The binder covers a patch of a Thermoprotei peroxiredoxin made up of a proline-bearing loop, a glycine-rich loop flanked by charged residues, and a largely hydrophobic helical stretch.

Target sequence: MPVSRNIKTLKTTSVLVKPATVVTKIRNFTLTQDIPKGIGGEDKGPTPTEVLLASLAGCIGIVMAYHSERFNVDIDELKIDVEGDYDPRGFMGYNVKAGFTEIRARIEIKSNSPRDRVEELVRFVESHCPISDTLTSPTKVSIKYSLK

Starting 94-residue minibinder: GGKILKELKKLKKEIKKQKGKSTDSREIENLKIIIGHIEKAEDILKNGKGDEKDIQEVLDLLLNILMTLLLMMQSNPKARKFYDKAKKIFDAAQ

A model of the two together, with the target as the first chain:
Amino acid sequence: MPVSRNIKTLKTTSVLVKPATVVTKIRNFTLTQDIPKGIGGEDKGPTPTEVLLASLAGCIGIVMAYHSERFNVDIDELKIDVEGDYDPRGFMGYNVKAGFTEIRARIEIKSNSPRDRVEELVRFVESHCPISDTLTSPTKVSIKYSLK
Amino acid sequence: GGKILKELKKLKKEIKKQKGKSTDSREIENLKIIIGHIEKAEDILKNGKGDEKDIQEVLDLLLNILMTLLLMMQSNPKARKFYDKAKKIFDAAQ
């Protein structure tokens, strides 16, 4: 795809540490992903599917924080719960959808601001959250590999 | 039902034998986890109601066994024979 003037590129680099720990470098941060011990992993971090749900919650929270003042909303407390349904047989190579079939987010907002302004803020978050948009609209994913 | 229980008992016996021979702490831990999944599945098949919920729980336990065995093959090629046996049981139970 051509890169326009306003398009930014984010990068991460990940390395496998056997059996199933994946250590990711993101700028000066490190994110560790793993698999629970009940299915053979070392449980050194959340699973990739759990991290996807956490990224949606993070996006919702950050978009709300950035835009709350613009909507004249004062947020005293914000709690975001996210859950998703999937069929783990897809991971094992069975012919079923491997990804989430549904993702649900629940936002709990403590605020003394008028309800109609809070509702406007939430609608803005729903339509301008990059992670939500990526999950609900077609996004091109390309995978290339090299064997050394 | 009864056929799957019989195959699970056979698999458990083989896995216990391998665990008893092992000196690798990671192998021992994974084999203990697999035995626990098998024993839970056996209990449901023997003592459960046989309803949809029980059947789904058995399938979930069998899948956990498969995932553990599959990952074990990275460092323990002997896990392949257990994986192949567990997969036949899982496919038959679906």

Binder helix 2 faces the target's K37–E42 loop, helix 3 spans target P19, I39 and M92, and helix 4 meets target R89 and Y94. All structures and outcomes here are computed, and none has been checked by experiment. Each variant is built on and compared with the reference, the best design so far, initially the starting one.

## Positions 63, 66, 71 and 90

What do L63A, L66E, L71V and F90Y do together?

Computed binding drops sharply. No reliable pose emerges, so explanations are tentative: shortening the leucines may remove hydrophobic contact with target P88 and P19, while binder E66 puts a charge near target M92.

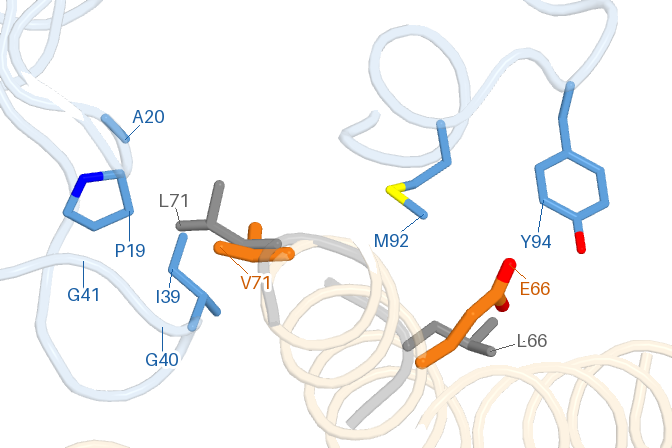
L71V and L66E are overlaid on the reference pose (old side chains gray, new orange) near target P19, G40 and M92 (blue). In every panel, a dashed line is a polar contact in that particular model; the discussion ignores those that don't recur across predictions.

## Positions 26 and 71

How do R26K and L71I fare?

They come out behind in the prediction. Isoleucine keeps leucine's contacts with target P19, A20 and G40, but lysine loses arginine's salt bridge to target E42, the likelier cost.

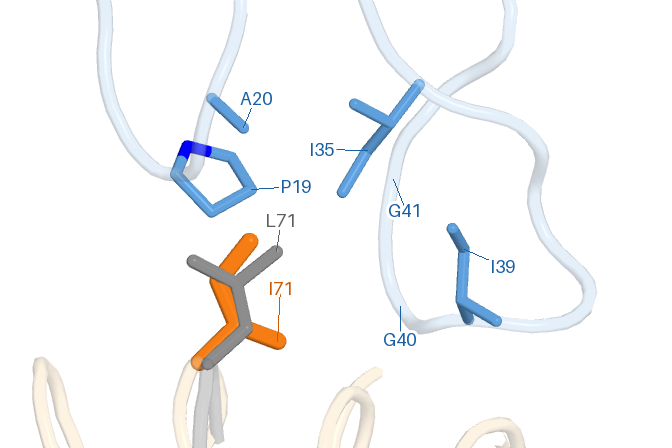
L71I is shown beside target P19, A20 and G40.

## Positions 33, 63, 64 and 71

What follows from I33E, L63N, N64Y and L71F?

The variant falls far behind in the prediction, and its placement is uncertain. Side chains that lay against target K37 and P88 turn polar, and the new rings may crowd target I39 and P19.

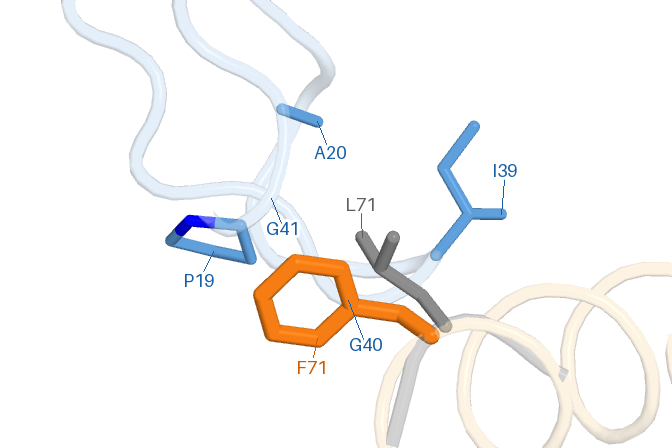
L71F is overlaid on the reference pose near target P19 and I39.

## Positions 26, 63, 70 and 83

What about R26Y, L63F, L70A and Y83W?

Computed binding goes down steeply, leaving no dependable pose. Tyrosine cannot form a salt bridge with target E42, and alanine probably uncovers target M92, but no mutation can be singled out.

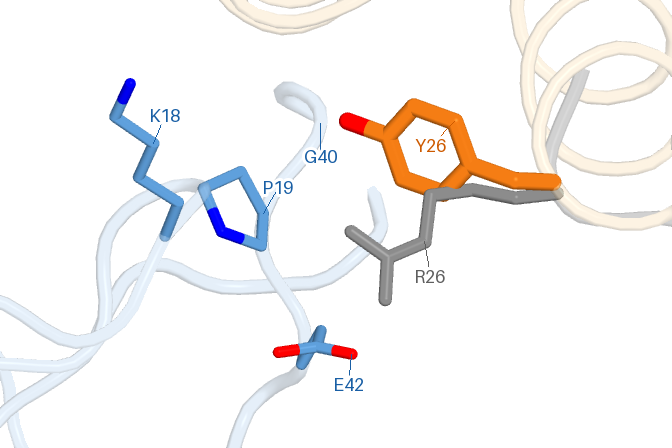
R26Y is laid onto the reference pose near target P19 and E42.

## Positions 29 and 33

Do E29R and I33F change the prediction?

Yes, computed binding goes down. Binder R29 reaches target E42 and the G41 backbone but sits against target K37, where like charges may repel. Phenylalanine keeps isoleucine's partners, while binder H37 loses its hydrogen bond to target G38.

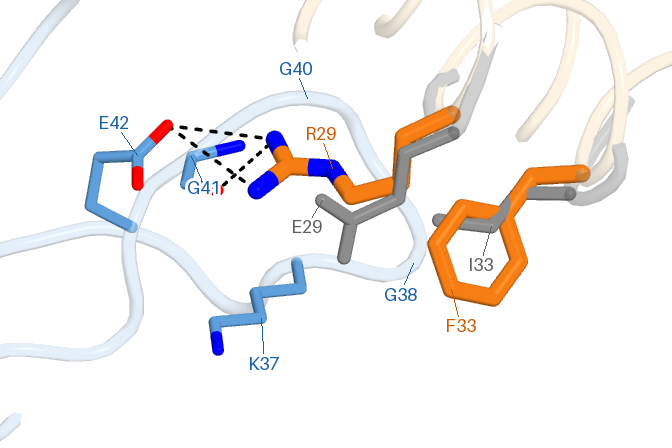
E29R and I33F appear with target K37, G38 and E42.

## Positions 26 and 70

Where do R26Y and L70Q leave the design?

It is about level in the prediction, and the reference stays. Tyrosine trades the salt bridge with target E42 for a possibly compensating hydrogen bond to the target's G40 backbone. Glutamine, like leucine, rests against target M92.

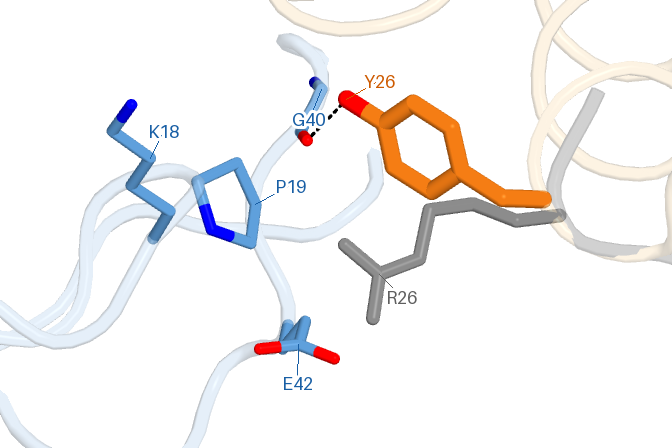
R26Y is shown with target P19, G40 and E42.

## Positions 68, 71, 91 and 94

What happens with T68K, L71V, D91L and Q94K?

Computed binding falls a long way, with no trustworthy pose. The replaced polar residues had hydrogen-bonded to target G38, Y94 and R89, and binder K94 may now repel that arginine.

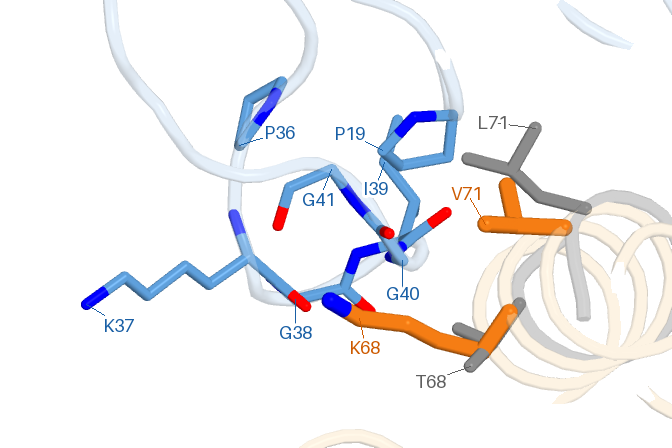
L71V and T68K are overlaid on the reference pose near target P19, G38 and I39.

## Positions 74 and 91

How does the binder take Q74W and D91Y?

It lands far behind in the prediction and cannot be placed reliably. Bulky rings may be unable to reproduce the original hydrogen bonds to the target's P19 backbone and Y94.

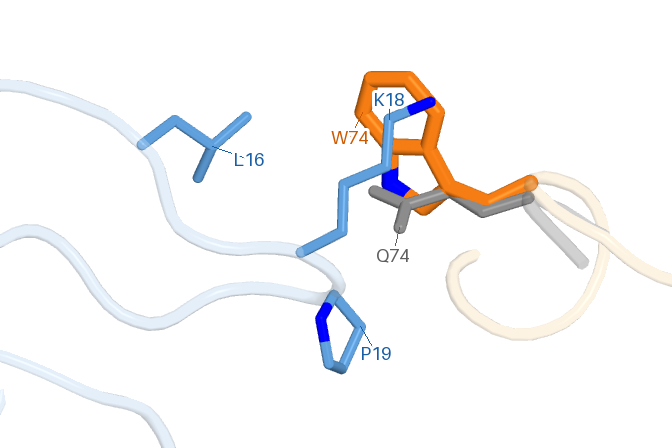
Q74W appears beside target K18 and P19.

## Positions 29, 83, 87 and 90

What comes of E29K, Y83H, K87N and F90G?

Computed binding is much lower, and the pose is unresolved. Glycine removes the ring that lay against target R89 and Y94 and may loosen helix 4, while binder K29 could repel target K37.

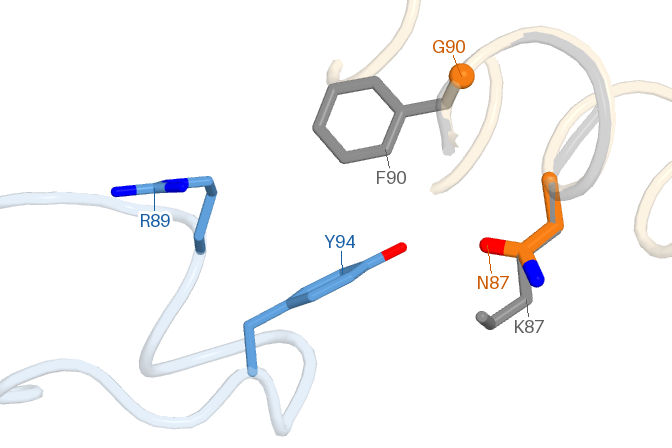
F90G and K87N are laid onto the reference pose near target R89 and Y94.

## Positions 70, 71, 90 and 91

And L70V, L71P, F90M and D91G?

The prediction puts this variant far behind, without a settled pose. Proline and glycine tend to destabilize helices, and here they replace residues that met target P19 and Y94.

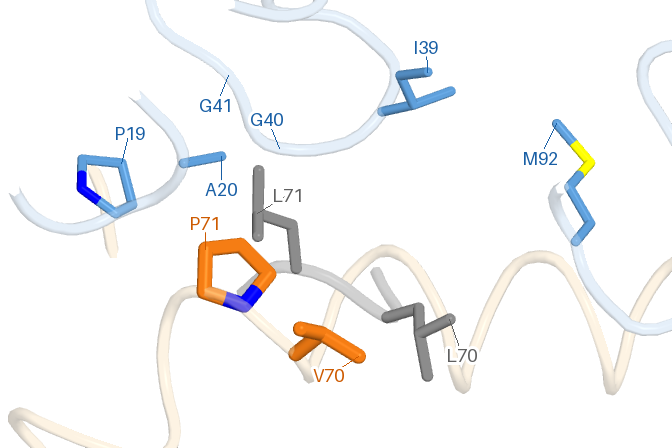
L71P and L70V are shown with target P19, G40 and M92.

## Positions 26, 33, 64 and 87

How do R26Y, I33M, N64M and K87E compare with the reference?

They come out behind in the prediction. Tyrosine again exchanges target E42 for the G40 backbone, and contact with target G38 is lost at binder position 33 but gained at 64. These shifts do not clearly explain the decline.

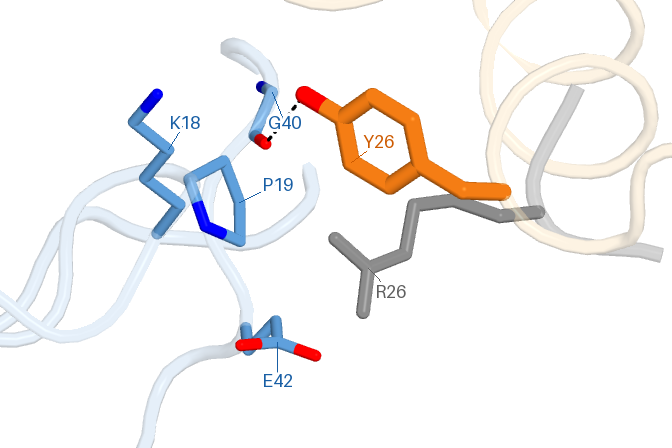
R26Y appears near target P19, G40 and E42.

## Positions 30 and 71

What is the effect of N30T and L71Y?

Computed binding goes down greatly. Tyrosine extends to target G41, but binder I33 leaves target K37 and G38, and binder T68 loses its hydrogen bond to that glycine. The ring may wedge the surfaces apart, though threonine also gives up a faint contact with target G40.

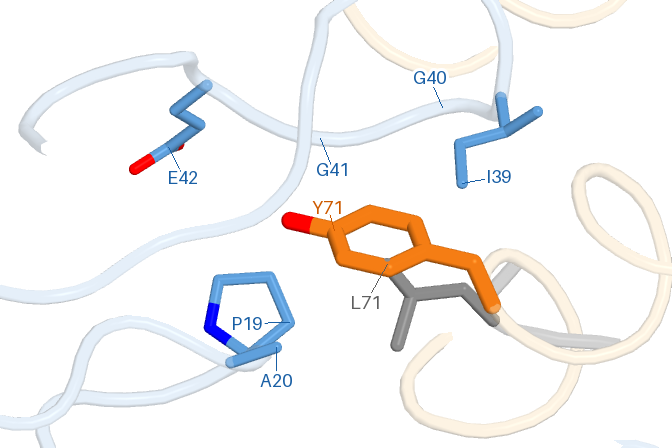
L71Y is shown beside target P19, G40 and G41.

## Positions 26, 30, 66 and 71

What do R26K, N30R, L66M and L71I do together?

Computed binding goes up, and this variant becomes the reference. Binder K26 and R30 both form salt bridges with target E42, and R30 hydrogen-bonds to the target's G40 backbone, where asparagine only grazed that residue. Binder M66 settles against target M92, and binder E29 pairs with target K37, although binder T68 lets go of target G38 and I39.

Since R26K and L71I fell behind as a pair, the gain appears to need N30R, L66M or both. Their longer side chains plausibly close gaps at the interface.

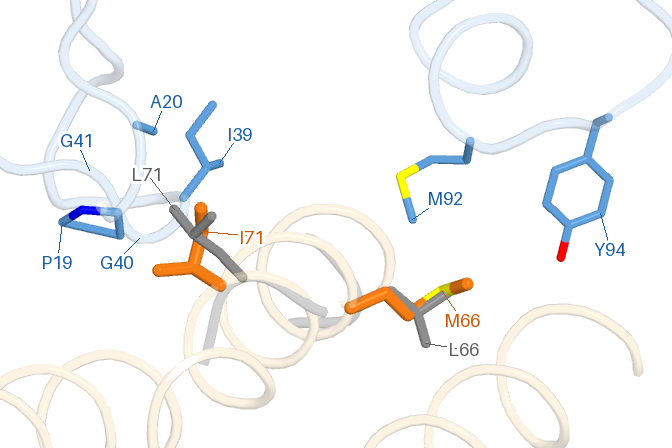
L71I and L66M appear with target P19, G40 and M92.

## Positions 74 and 87

How do Q74E and K87Q fare?

They trail far behind in the prediction, with no reliable placement. Glutamine can donate a hydrogen bond to the backbone carbonyl of target P19, whereas charged glutamate cannot. That seems the likelier cause, as binder K87 only brushed target Y94.

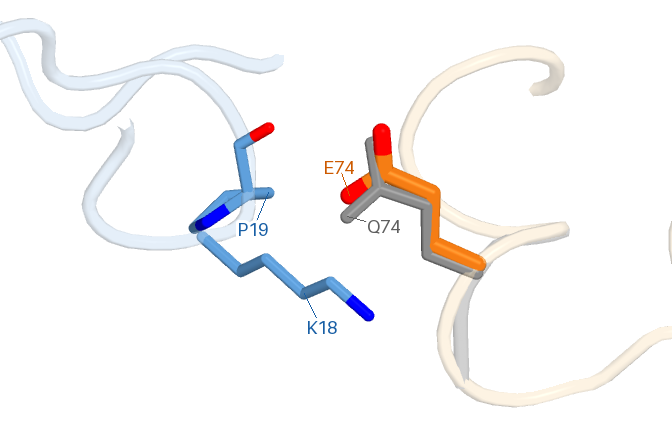
Q74E is overlaid on the reference pose near target K18 and P19.

## Positions 26, 30, 70 and 83

What follows from K26V, R30Q, L70F and Y83V?

Computed binding drops heavily. The salt bridges to target E42 and K37 disappear, suggesting that this charge pairing matters. Phenylalanine still meets target M92, but binder V83 loses the contact that tyrosine made there.

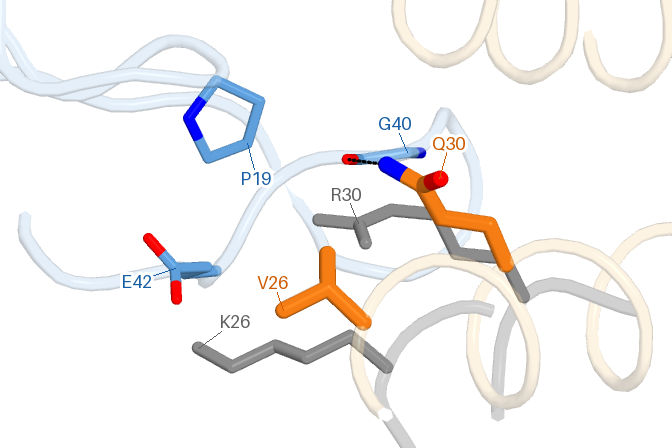
R30Q and K26V are shown with target P19, G40 and E42.

## Positions 62 and 68

What about L62I and T68V?

The pair comes out ahead in the prediction, and both mutations are kept. Threonine had hydrogen-bonded to the target's G40 backbone; valine, similar in size but nonpolar, nestles against target I39 and G40. That hydrophobic fit may explain the gain, though binder position 62, without lasting target contact before or after, could act indirectly.

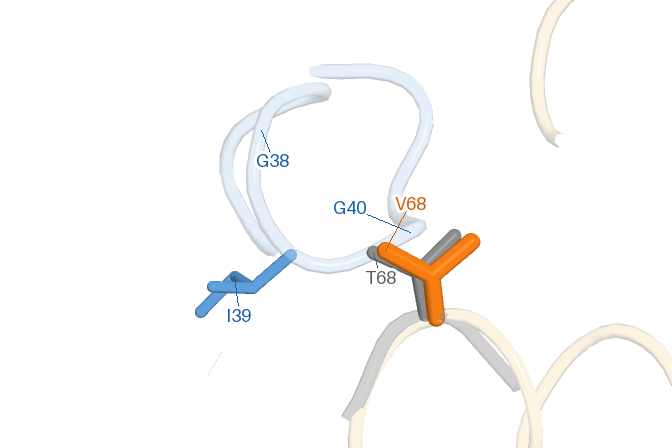
T68V appears beside target G38, I39 and G40.

## Positions 63 and 91

Where do L63Y and D91A leave the design?

It falls far behind in the prediction. Tyrosine gains a hydrogen bond to the target's P88 backbone but loses leucine's contact with target R89, and alanine gives up the hydrogen bond to target Y94. Either loss could be responsible.

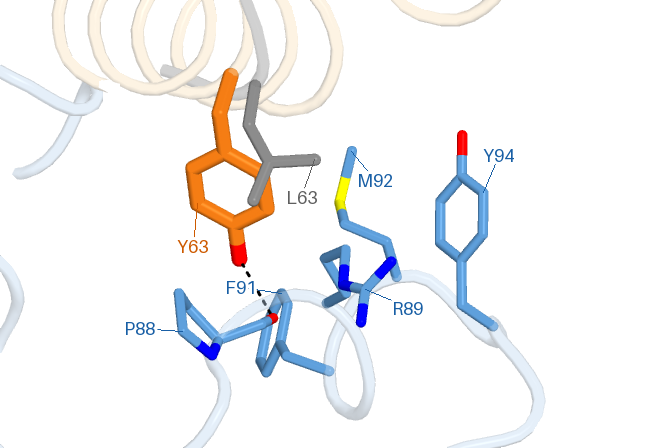
L63Y is shown with target P88, R89 and M92.

## What the target asks of a binder

The best design carries R26K, N30R, L62I, L66M, T68V and L71I. It is far ahead of the start in the prediction, with a confidently modelled interface.

Final sequence: GGKILKELKKLKKEIKKQKGKSTDSKEIERLKIIIGHIEKAEDILKNGKGDEKDIQEVLDLILNIMMVLLIMMQSNPKARKFYDKAKKIFDAAQ

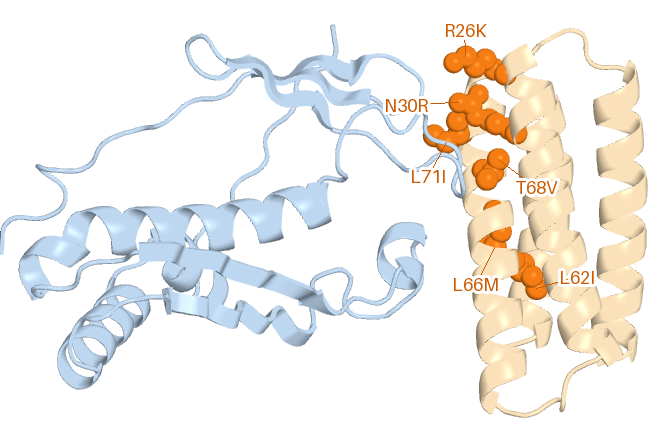
The whole complex shows the target in pale blue and the binder in pale orange, with mutated side chains as orange spheres.

The predictions favor a hydrophobic center on helix 3: binder L63, M66, M67 and L70 around target M92, binder M67 and V68 against target I39, and binder I71 against target P19 and G40. On helix 2 they favor complementary charges, with binder K26 and R30 facing target E42 and binder E29 facing target K37.

The best design also retains binder I33 against target K37 and G38, and binder F90 against target R89 and Y94. Polar side chains supply hydrogen bonds, from binder H37, Q74, D91 and Q94 to target G38, P19, Y94 and R89, respectively.

Variants fare poorly in the prediction when they put a ring, valine or proline at binder position 71, or replace binder L63, Q74, F90 or D91. Those mutations always came with others, so each is a caution rather than an isolated effect.